A face built from β-strands poses a hard problem in recognition. Its backbone hydrogen bonds are largely satisfied within the sheet, so a partner must work mostly with side chains and make up for the water it displaces from them. The target here, a bacterial repeat domain-containing protein from Albitalea terrae, presents such a face, rich in threonine, with a few aliphatic side chains and a lysine.

Target sequence: MAASCGGGGSDAGSPPFGTAGSGGLSPTKPTTPTSGTQALTVTVIGSGSVISSPAGVNCTSVCTTSFSRGTLVQLTATPGTGVTFSGWTGDCTGQSCSVSMTTDHKVVATFQ

The starting design is a helical minibinder of 84 residues: SYDDEELKKRAREMIEKYKETVEEGDEDKIEELVDGMTKEDYDEMVDVIIELAMRAKDDEEIEELFEEMAKIFIPIHKAMKKKS

Here is the predicted structure of the unmutated complex.
Amino acid sequence: MAASCGGGGSDAGSPPFGTAGSGGLSPTKPTTPTSGTQALTVTVIGSGSVISSPAGVNCTSVCTTSFSRGTLVQLTATPGTGVTFSGWTGDCTGQSCSVSMTTDHKVVATFQ
Amino acid sequence: SYDDEELKKRAREMIEKYKETVEEGDEDKIEELVDGMTKEDYDEMVDVIIELAMRAKDDEEIEELFEEMAKIFIPIHKAMKKKS
Repeated sequence: MAASCGGGGSDAGSPPFGTAGSGGLSPTKPTTPTSGTQALTVTVIGSGSVISSPAGVNCTSVCTTSFSRGTLVQLTATPGTGVTFSGWTGDCTGQSCSVSMTTDHKVVATFQ
Repeated sequence: SYDDEELKKRAREMIEKYKETVEEGDEDKIEELVDGMTKEDYDEMVDVIIELAMRAKDDEEIEELFEEMAKIFIPIHKAMKKKS
């Protein structure tokens, strides 16, 4: 069963990112890439909830969740009883929110 | 990043600046207020709200400031949407 892109095989050959030439064994270390996670802070104003895909955010007030660097996170706002989703602010705007976790992100979902 | 006292100071300044207009509930005045706000003003308000929210459980004053900022933000956000 193929995942979304590229996948014929069940284990993608891992692309080792960067091939170290092995002239001498340098012991270390590189410039450290980003540590591997980035924080997404979601703040909810009003009555509602926010859920993410991939899973990690399930928030009714304020949450900070970490995702692996490079993850594309899609946020879905679900209004509570009697209110509507007013929109996103912060690193998202308008009625839909999708952020790439290449840096920390902060968003506000407002329900009224 | 804010320290707690700077965050509280900025929140109080924003509340004092906007609260009277918003509490009157006059949509025309709120729209006029929003027309006078720069994008930087609005972005700072959003940033302050987020910082208050993250710290509200640790400090009762910050929780109160967050509640006040949220009350102010809802009508301002509504007016911003109406303009666009």

All structures and binding outcomes described here come from computational prediction, not from measurement.

The binder meets the target with its third and fourth helices. On helix 3, D47 and E51 form salt bridges with target K106, I50 lies against target K106 and V108, and Y42, A53 and M54 touch target T89, V62 and T41, respectively. On helix 4, F66 meets target T43, F73 and I74 share target I45, H77 and K81 hydrogen-bond to target S86, and K78 rests on target Q112. Each variant is made from, and compared with, the best design so far, called the parent.

For V46→M/A53→F, predicted binding deteriorates sharply relative to the parent. In the parent, binder V46 grazes target T89, G90 and V108, while A53 sets its methyl group against target V62. The variant has no reliable bound pose. Bulkier side chains may keep helix 3 from settling on the sheet, though neither replacement can be singled out.

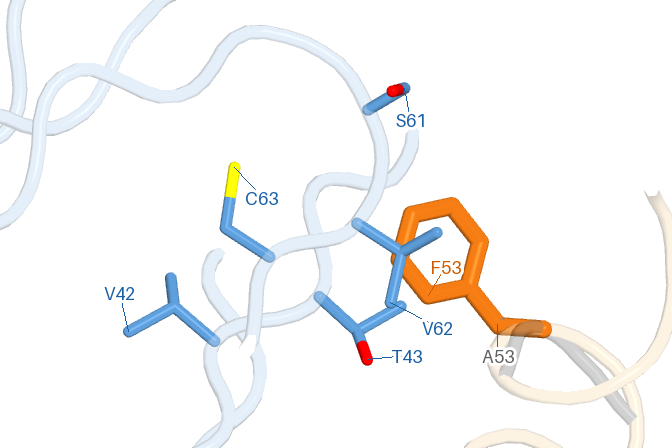
Binder A53→F, laid onto the parent's pose near target T43, S61 and V62, with the old side chain gray, the new one orange and target residues blue. The close-ups each come from a single predicted structure, whose polar contacts are dashed; some don't hold up in repeat predictions, and the text doesn't count them.

With D47→E/I50→L, modelled binding suffers. Binder L50 keeps isoleucine's contacts with target K106 and V108, and A70 gains one with target I45, but E47 loses the salt bridge to target K106. Since the charge is conserved, the reach of the carboxylate may matter, as may leucine's different branching.

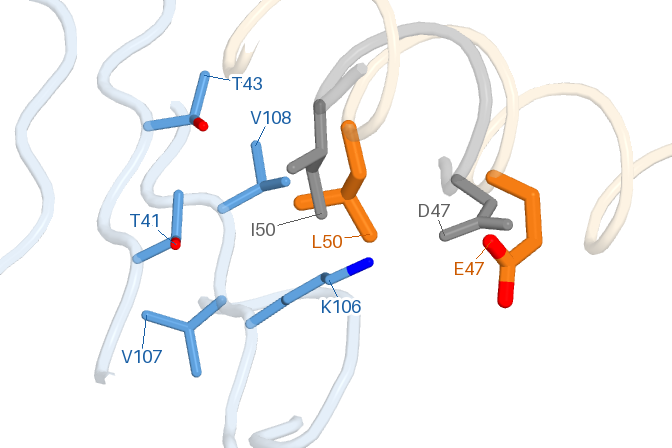
Binder D47→E/I50→L beside target T41, T43, K106 and V108.

Predicted affinity after I50→S/I74→N is greatly reduced. The parent's I50 covers target K106 and V108, and its I74 covers target I45 and Q112. Making both smaller and polar probably strips too much nonpolar surface from the two helices at once, and no dependable complex emerges.

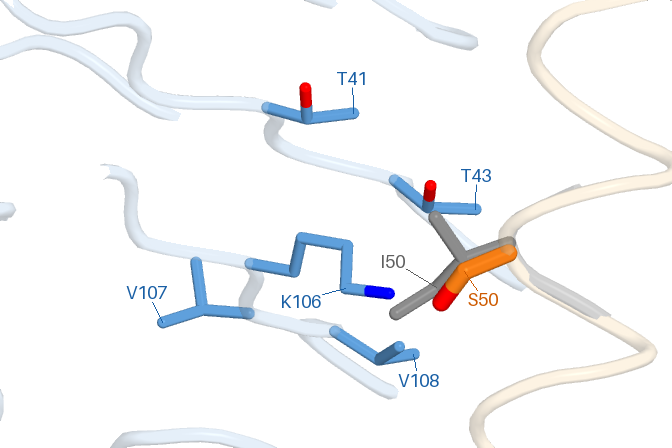
Binder I50→S, laid onto the parent's pose near target T41, T43, K106 and V108.

For F73→Y/K81→R, computed binding remains about the same. Binder Y73 still lies on target I45 and T110 and hydrogen-bonds to target T89. Binder R81 keeps the bond to the backbone of target S86 but loses the one to its side chain. Gain and loss may cancel, and the starting design remains the parent.

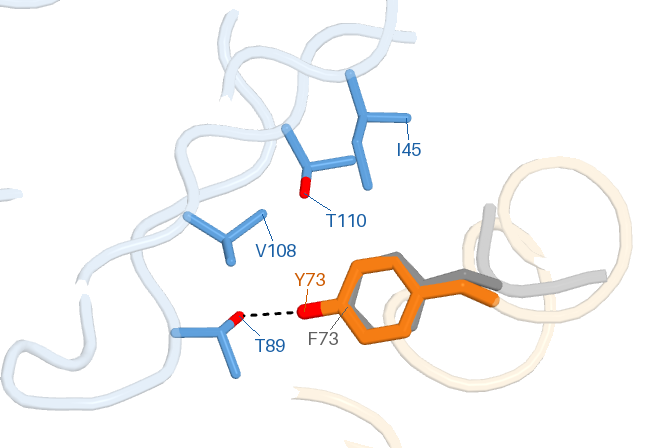
Binder F73→Y among target I45, T89, V108 and T110.

In the case of V46→Q/I49→F, predicted binding suffers badly. Both helix 3 residues make only light contact in the parent, V46 near target T89 and I49 near target I45. The variant cannot be placed on the target with confidence, which suggests that light contact need not mean room for a larger group.

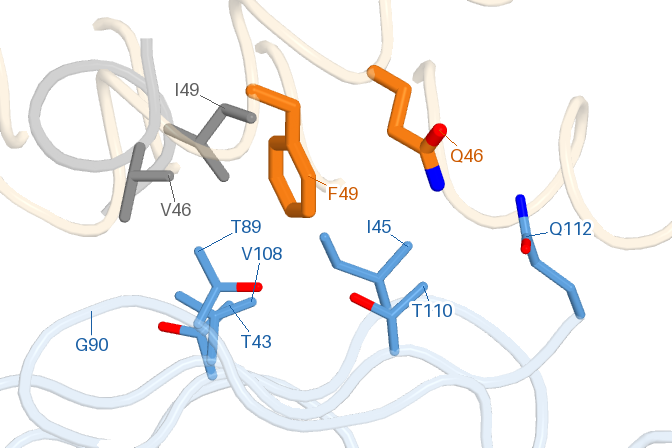
Binder V46→Q/I49→F with target I45, T89, G90 and V108.

Affinity after F73→H/H77→V is predicted to improve. Binder H73 stays against target I45 and hydrogen-bonds to target T89. A helical turn away, V77 gives up histidine's bond to target S86 and fits against target S86, G87 and T110. Glycine leaves a low spot on a strand, and a compact valine there may let the helices approach more closely. Consistent with this, binder V46 now rests on target T89 and G90, and A70 on target I45, although K81 loses its bond to the target backbone. Both replacements are carried forward.

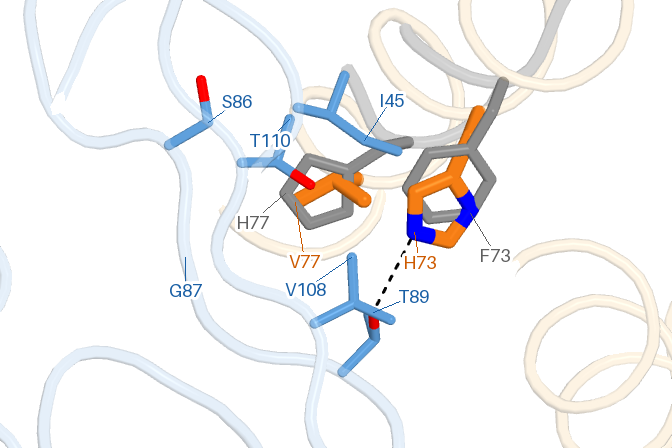
Binder F73→H/H77→V against target I45, S86, G87, T89 and T110.

For A70→Q/V77→A, modelled binding deteriorates steeply relative to the new parent. Binder Q70 still touches target I45, but A77 leaves target S86 and G87 and only brushes T89 and T110. Added contacts from binder K81 do not compensate. Alanine is plausibly too small for this patch, and glutamine may also crowd the interface.

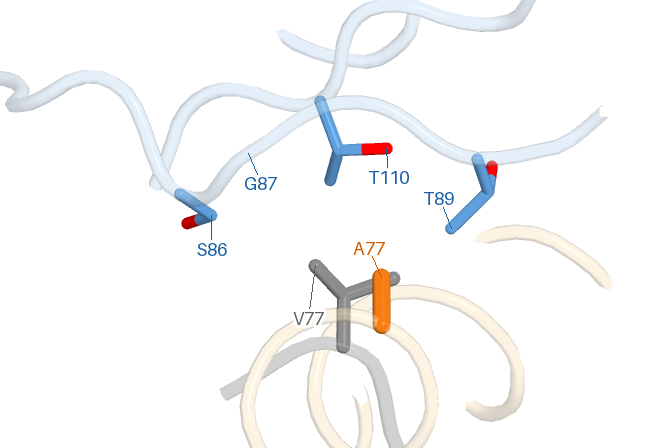
Binder V77→A over target S86, G87, T89 and T110.

With M54→Q/V77→N, computed binding suffers heavily. Both amides find hydrogen bonds, binder Q54 with target T41 and N77 with target S86. Yet valine's packing disappears, as does that of binder V46 on target T89 and G90 and of A70 on target I45. Bonds that water could equally supply seem poor payment for a close fit.

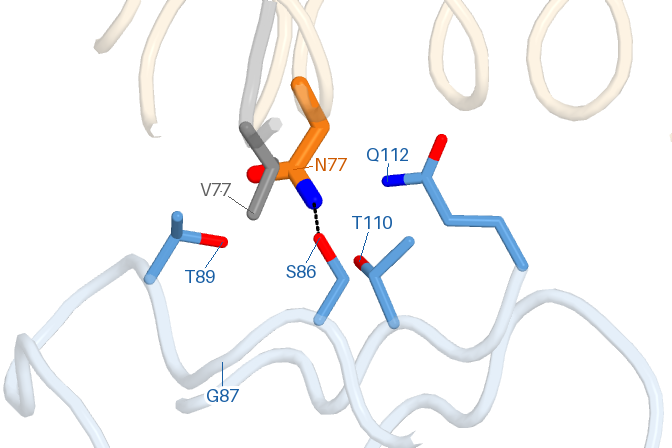
Binder V77→N near target S86, G87 and T110.

Expected affinity after D28→K/I50→T is improved. Binder position 28, on helix 2, has no lasting target contact in either form. Binder T50 leaves target V108, touches T41 and K106, and hydrogen-bonds to target T43. Threonine keeps isoleucine's β-branching while offering a hydroxyl to the target's own threonines, making it the likelier contributor, though it is not tested alone. Both replacements pass into the parent.

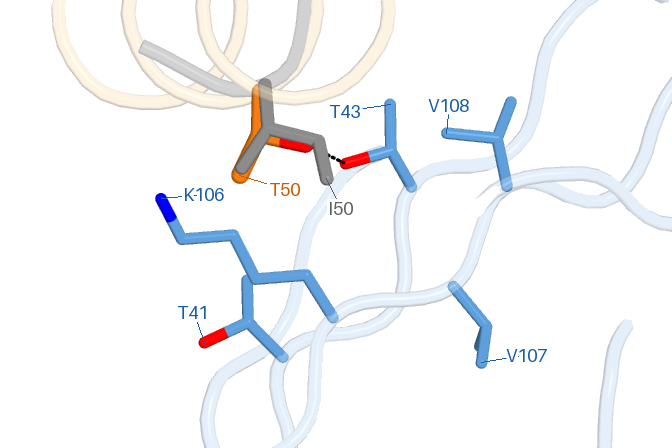
Binder I50→T beside target T41, T43, K106 and V108.

For D4→N/K19→G, predicted binding deteriorates. Both positions lie on binder helix 1, off the interface, and the contacts do not explain the result. Glycine may destabilize the helix.

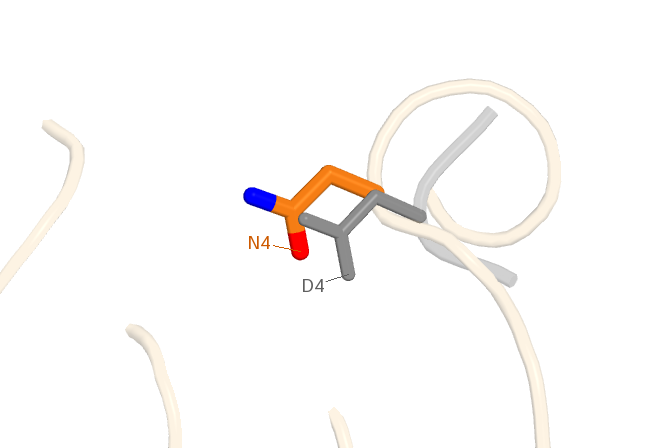
Binder D4→N, with no target residue close enough to be drawn.

In the case of A70→S/H73→N, modelled binding suffers. Both new side chains still touch target I45, but N73 abandons target T89 and hydrogen-bonds to target T110 instead, while binder T50 slips off target K106. The amide may be a poor substitute for a ring that both packs and bonds, and serine brings polarity to a hydrocarbon contact.

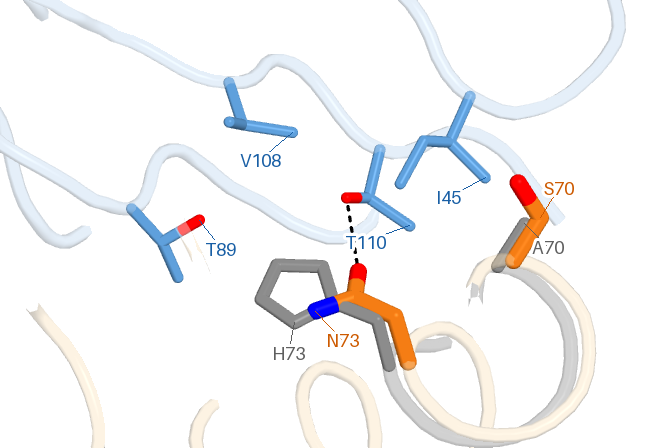
Binder A70→S/H73→N with target I45, T89 and T110.

Computed affinity after F66→H/K78→R is much reduced. Binder R78 gains a hydrogen bond to target Q112, but H66 lacks phenylalanine's contact with target T43. Binder A70 also parts from target I45, and M80 from target T89. Losses spread along helix 4 suggest a change in how the whole helix sits.

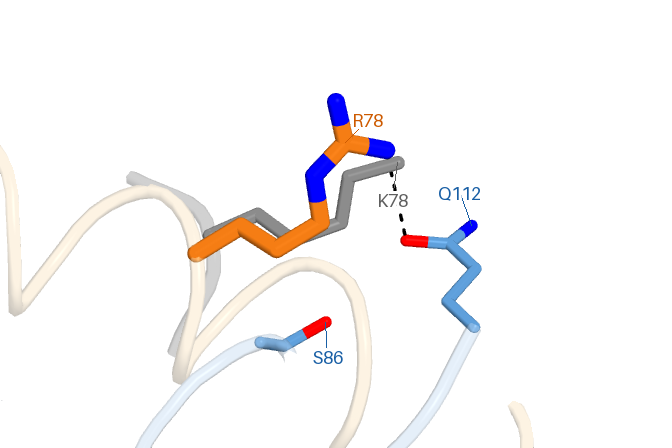
Binder K78→R near target S86 and Q112.

For Y42→M/P75→A, predicted binding improves on the parent. Binder Y42 has no steady target contact in this parent, whereas the flexible M42 reaches target T89. Binder position 75 stays off the interface, but alanine restores the backbone NH that proline lacks and probably steadies helix 4. Either effect could outweigh the loss of contact between binder T50 and target K106, and both replacements are kept.

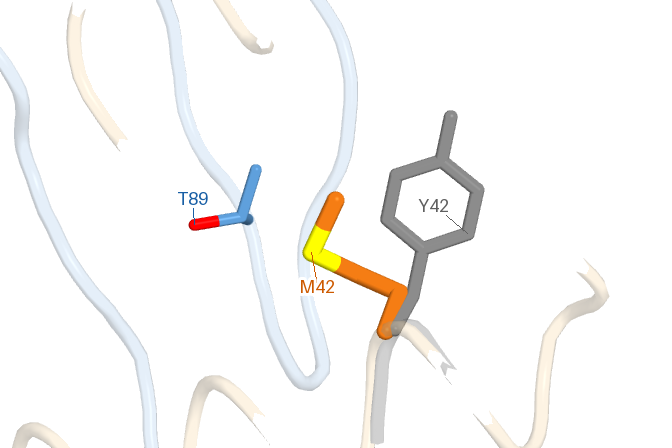
Binder Y42→M next to target T89.

With K57→A/S84→Q, modelled binding is essentially unaffected. Binder position 57 does not engage the target before or after, and the terminal Q84 merely skims target G94 and Q95. The parent is retained.

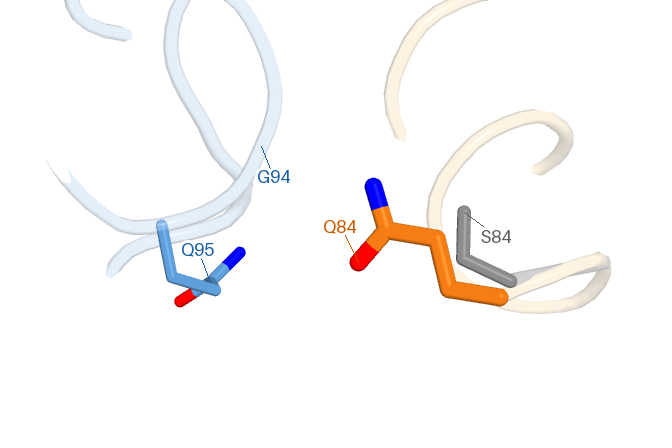
Binder S84→Q near target G94 and Q95.

Affinity after I49→T/I74→D is predicted to fall sharply. Both isoleucines of the parent press on target I45, whereas T49 scarcely reaches it and D74 leaves it, bonding to target S86. Binder M42 and V46 also come off target T89. The likely cost is the loss of hydrophobic cover around target I45, perhaps compounded by partial desolvation of a carboxylate.

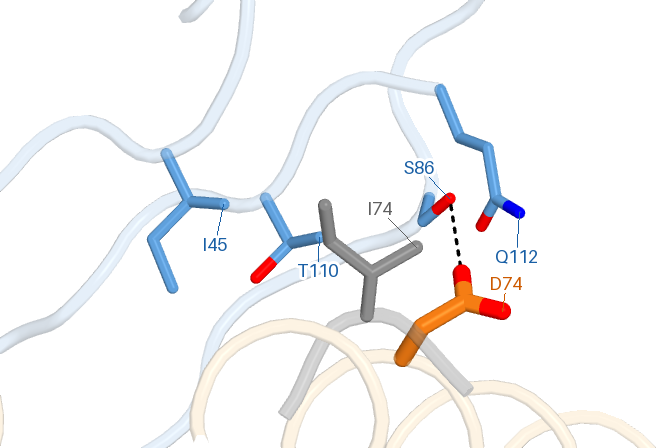
Binder I74→D among target I45, S86, T110 and Q112.

For A53→K/A70→R, computed binding deteriorates. Binder K53 lies along target S61 and V62 and bonds to the backbone of target V44, while R70 still touches target I45. Elsewhere, binder V46 loses target G90, H73 loses target I45, and K81 loses a bond to the backbone of target F85. Long side chains in place of alanines may make local contacts at the expense of the overall fit.

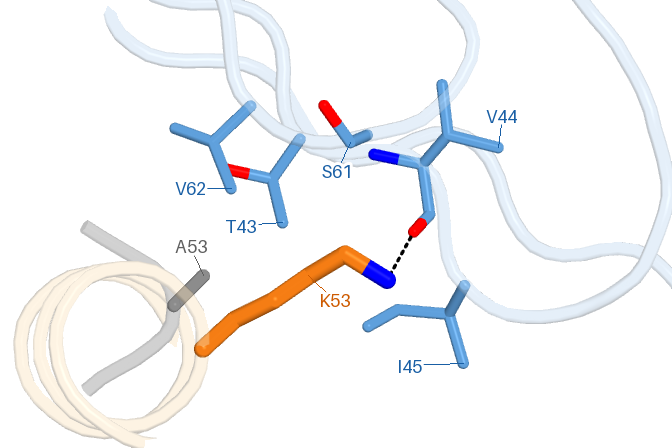
Binder A53→K beside target V44, S61 and V62.

In the case of A70→I/H73→M, predicted binding suffers. Both nonpolar replacements touch target I45, but histidine's packing and hydrogen bond with target T89 are gone, and binder I74 loses target T110. Extra hydrocarbon apparently cannot make up for these more specific contacts.

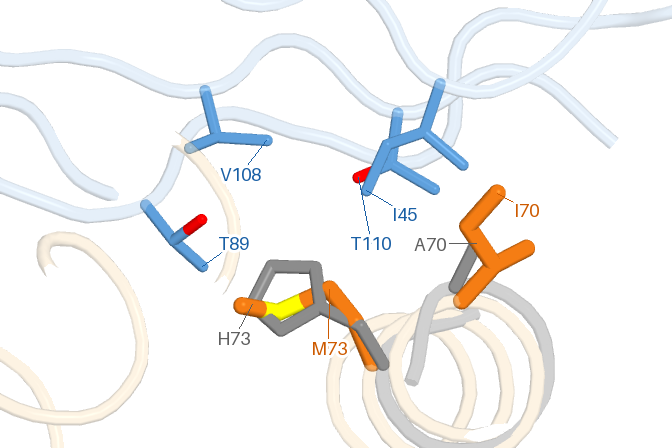
Binder A70→I/H73→M with target I45, T89 and T110.

Expected affinity after E51→D/M54→L is about unchanged. Either acid at binder position 51 only grazes target K106, and L54 takes over methionine's contact with target V62. Binder T50 trades its hydrogen bond to target T43 for contact with target K106, suggesting that this bond is not indispensable. The parent stands.

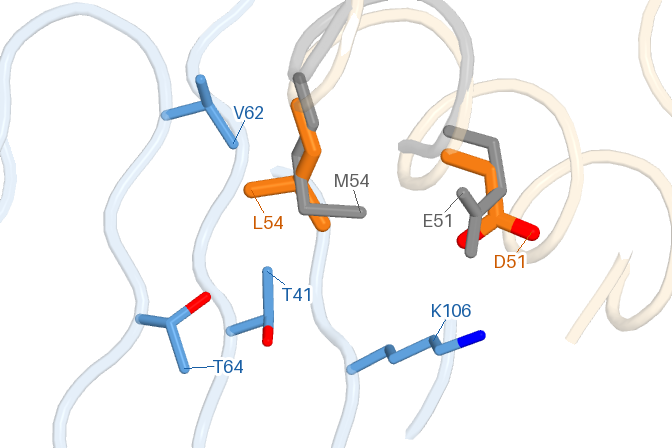
Binder E51→D/M54→L near target T41, V62, T64 and K106.

The best design overall carries D28→K/Y42→M/I50→T/F73→H/P75→A/H77→V. It is predicted to bind far better than the starting design, and its interface is modelled with confidence.

Final sequence: SYDDEELKKRAREMIEKYKETVEEGDEKKIEELVDGMTKEDMDEMVDVITELAMRAKDDEEIEELFEEMAKIHIAIVKAMKKKS

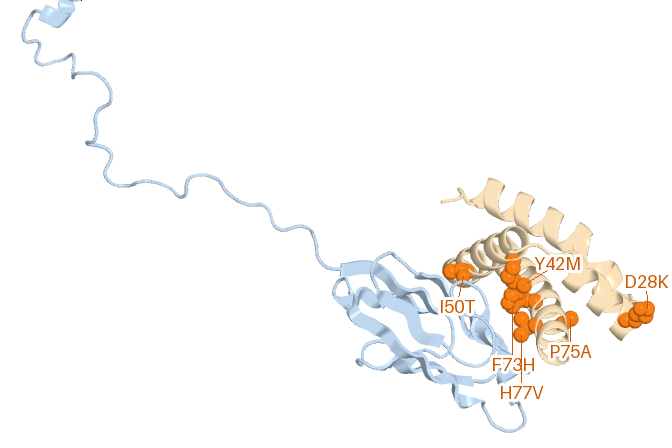
The whole final complex, with the target pale blue, the binder pale orange and side chains that differ from the start as orange spheres.

The predictions favor two helices lying close against the sheet, although paired replacements make each position's preference an inference. Target I45 calls for nonpolar cover from binder I49, A70 and I74, and the patch around target G87 suits the compact, branched V77. Around target T89, the favored arrangement combines packing from binder M42 and V46 with H73, a small ring that can also hydrogen-bond. Binder T50 offers a branched, partly polar side chain to target T43, D47 pairs a short carboxylate with target K106, and A53 and M54 supply nonpolar contact with target V62. Toward the end of helix 4, K78 rests on target Q112 and K81 bonds to the backbone of target F85.

The predictions disfavor variants that enlarge binder positions 46, 53 or 70, make position 74 polar, shrink V77 or turn it into an amide, or give up I49 or F66. They also lean against glycine or proline within the helices. Above all, they disfavor gaining a hydrogen bond at the price of close packing across the rest of the face.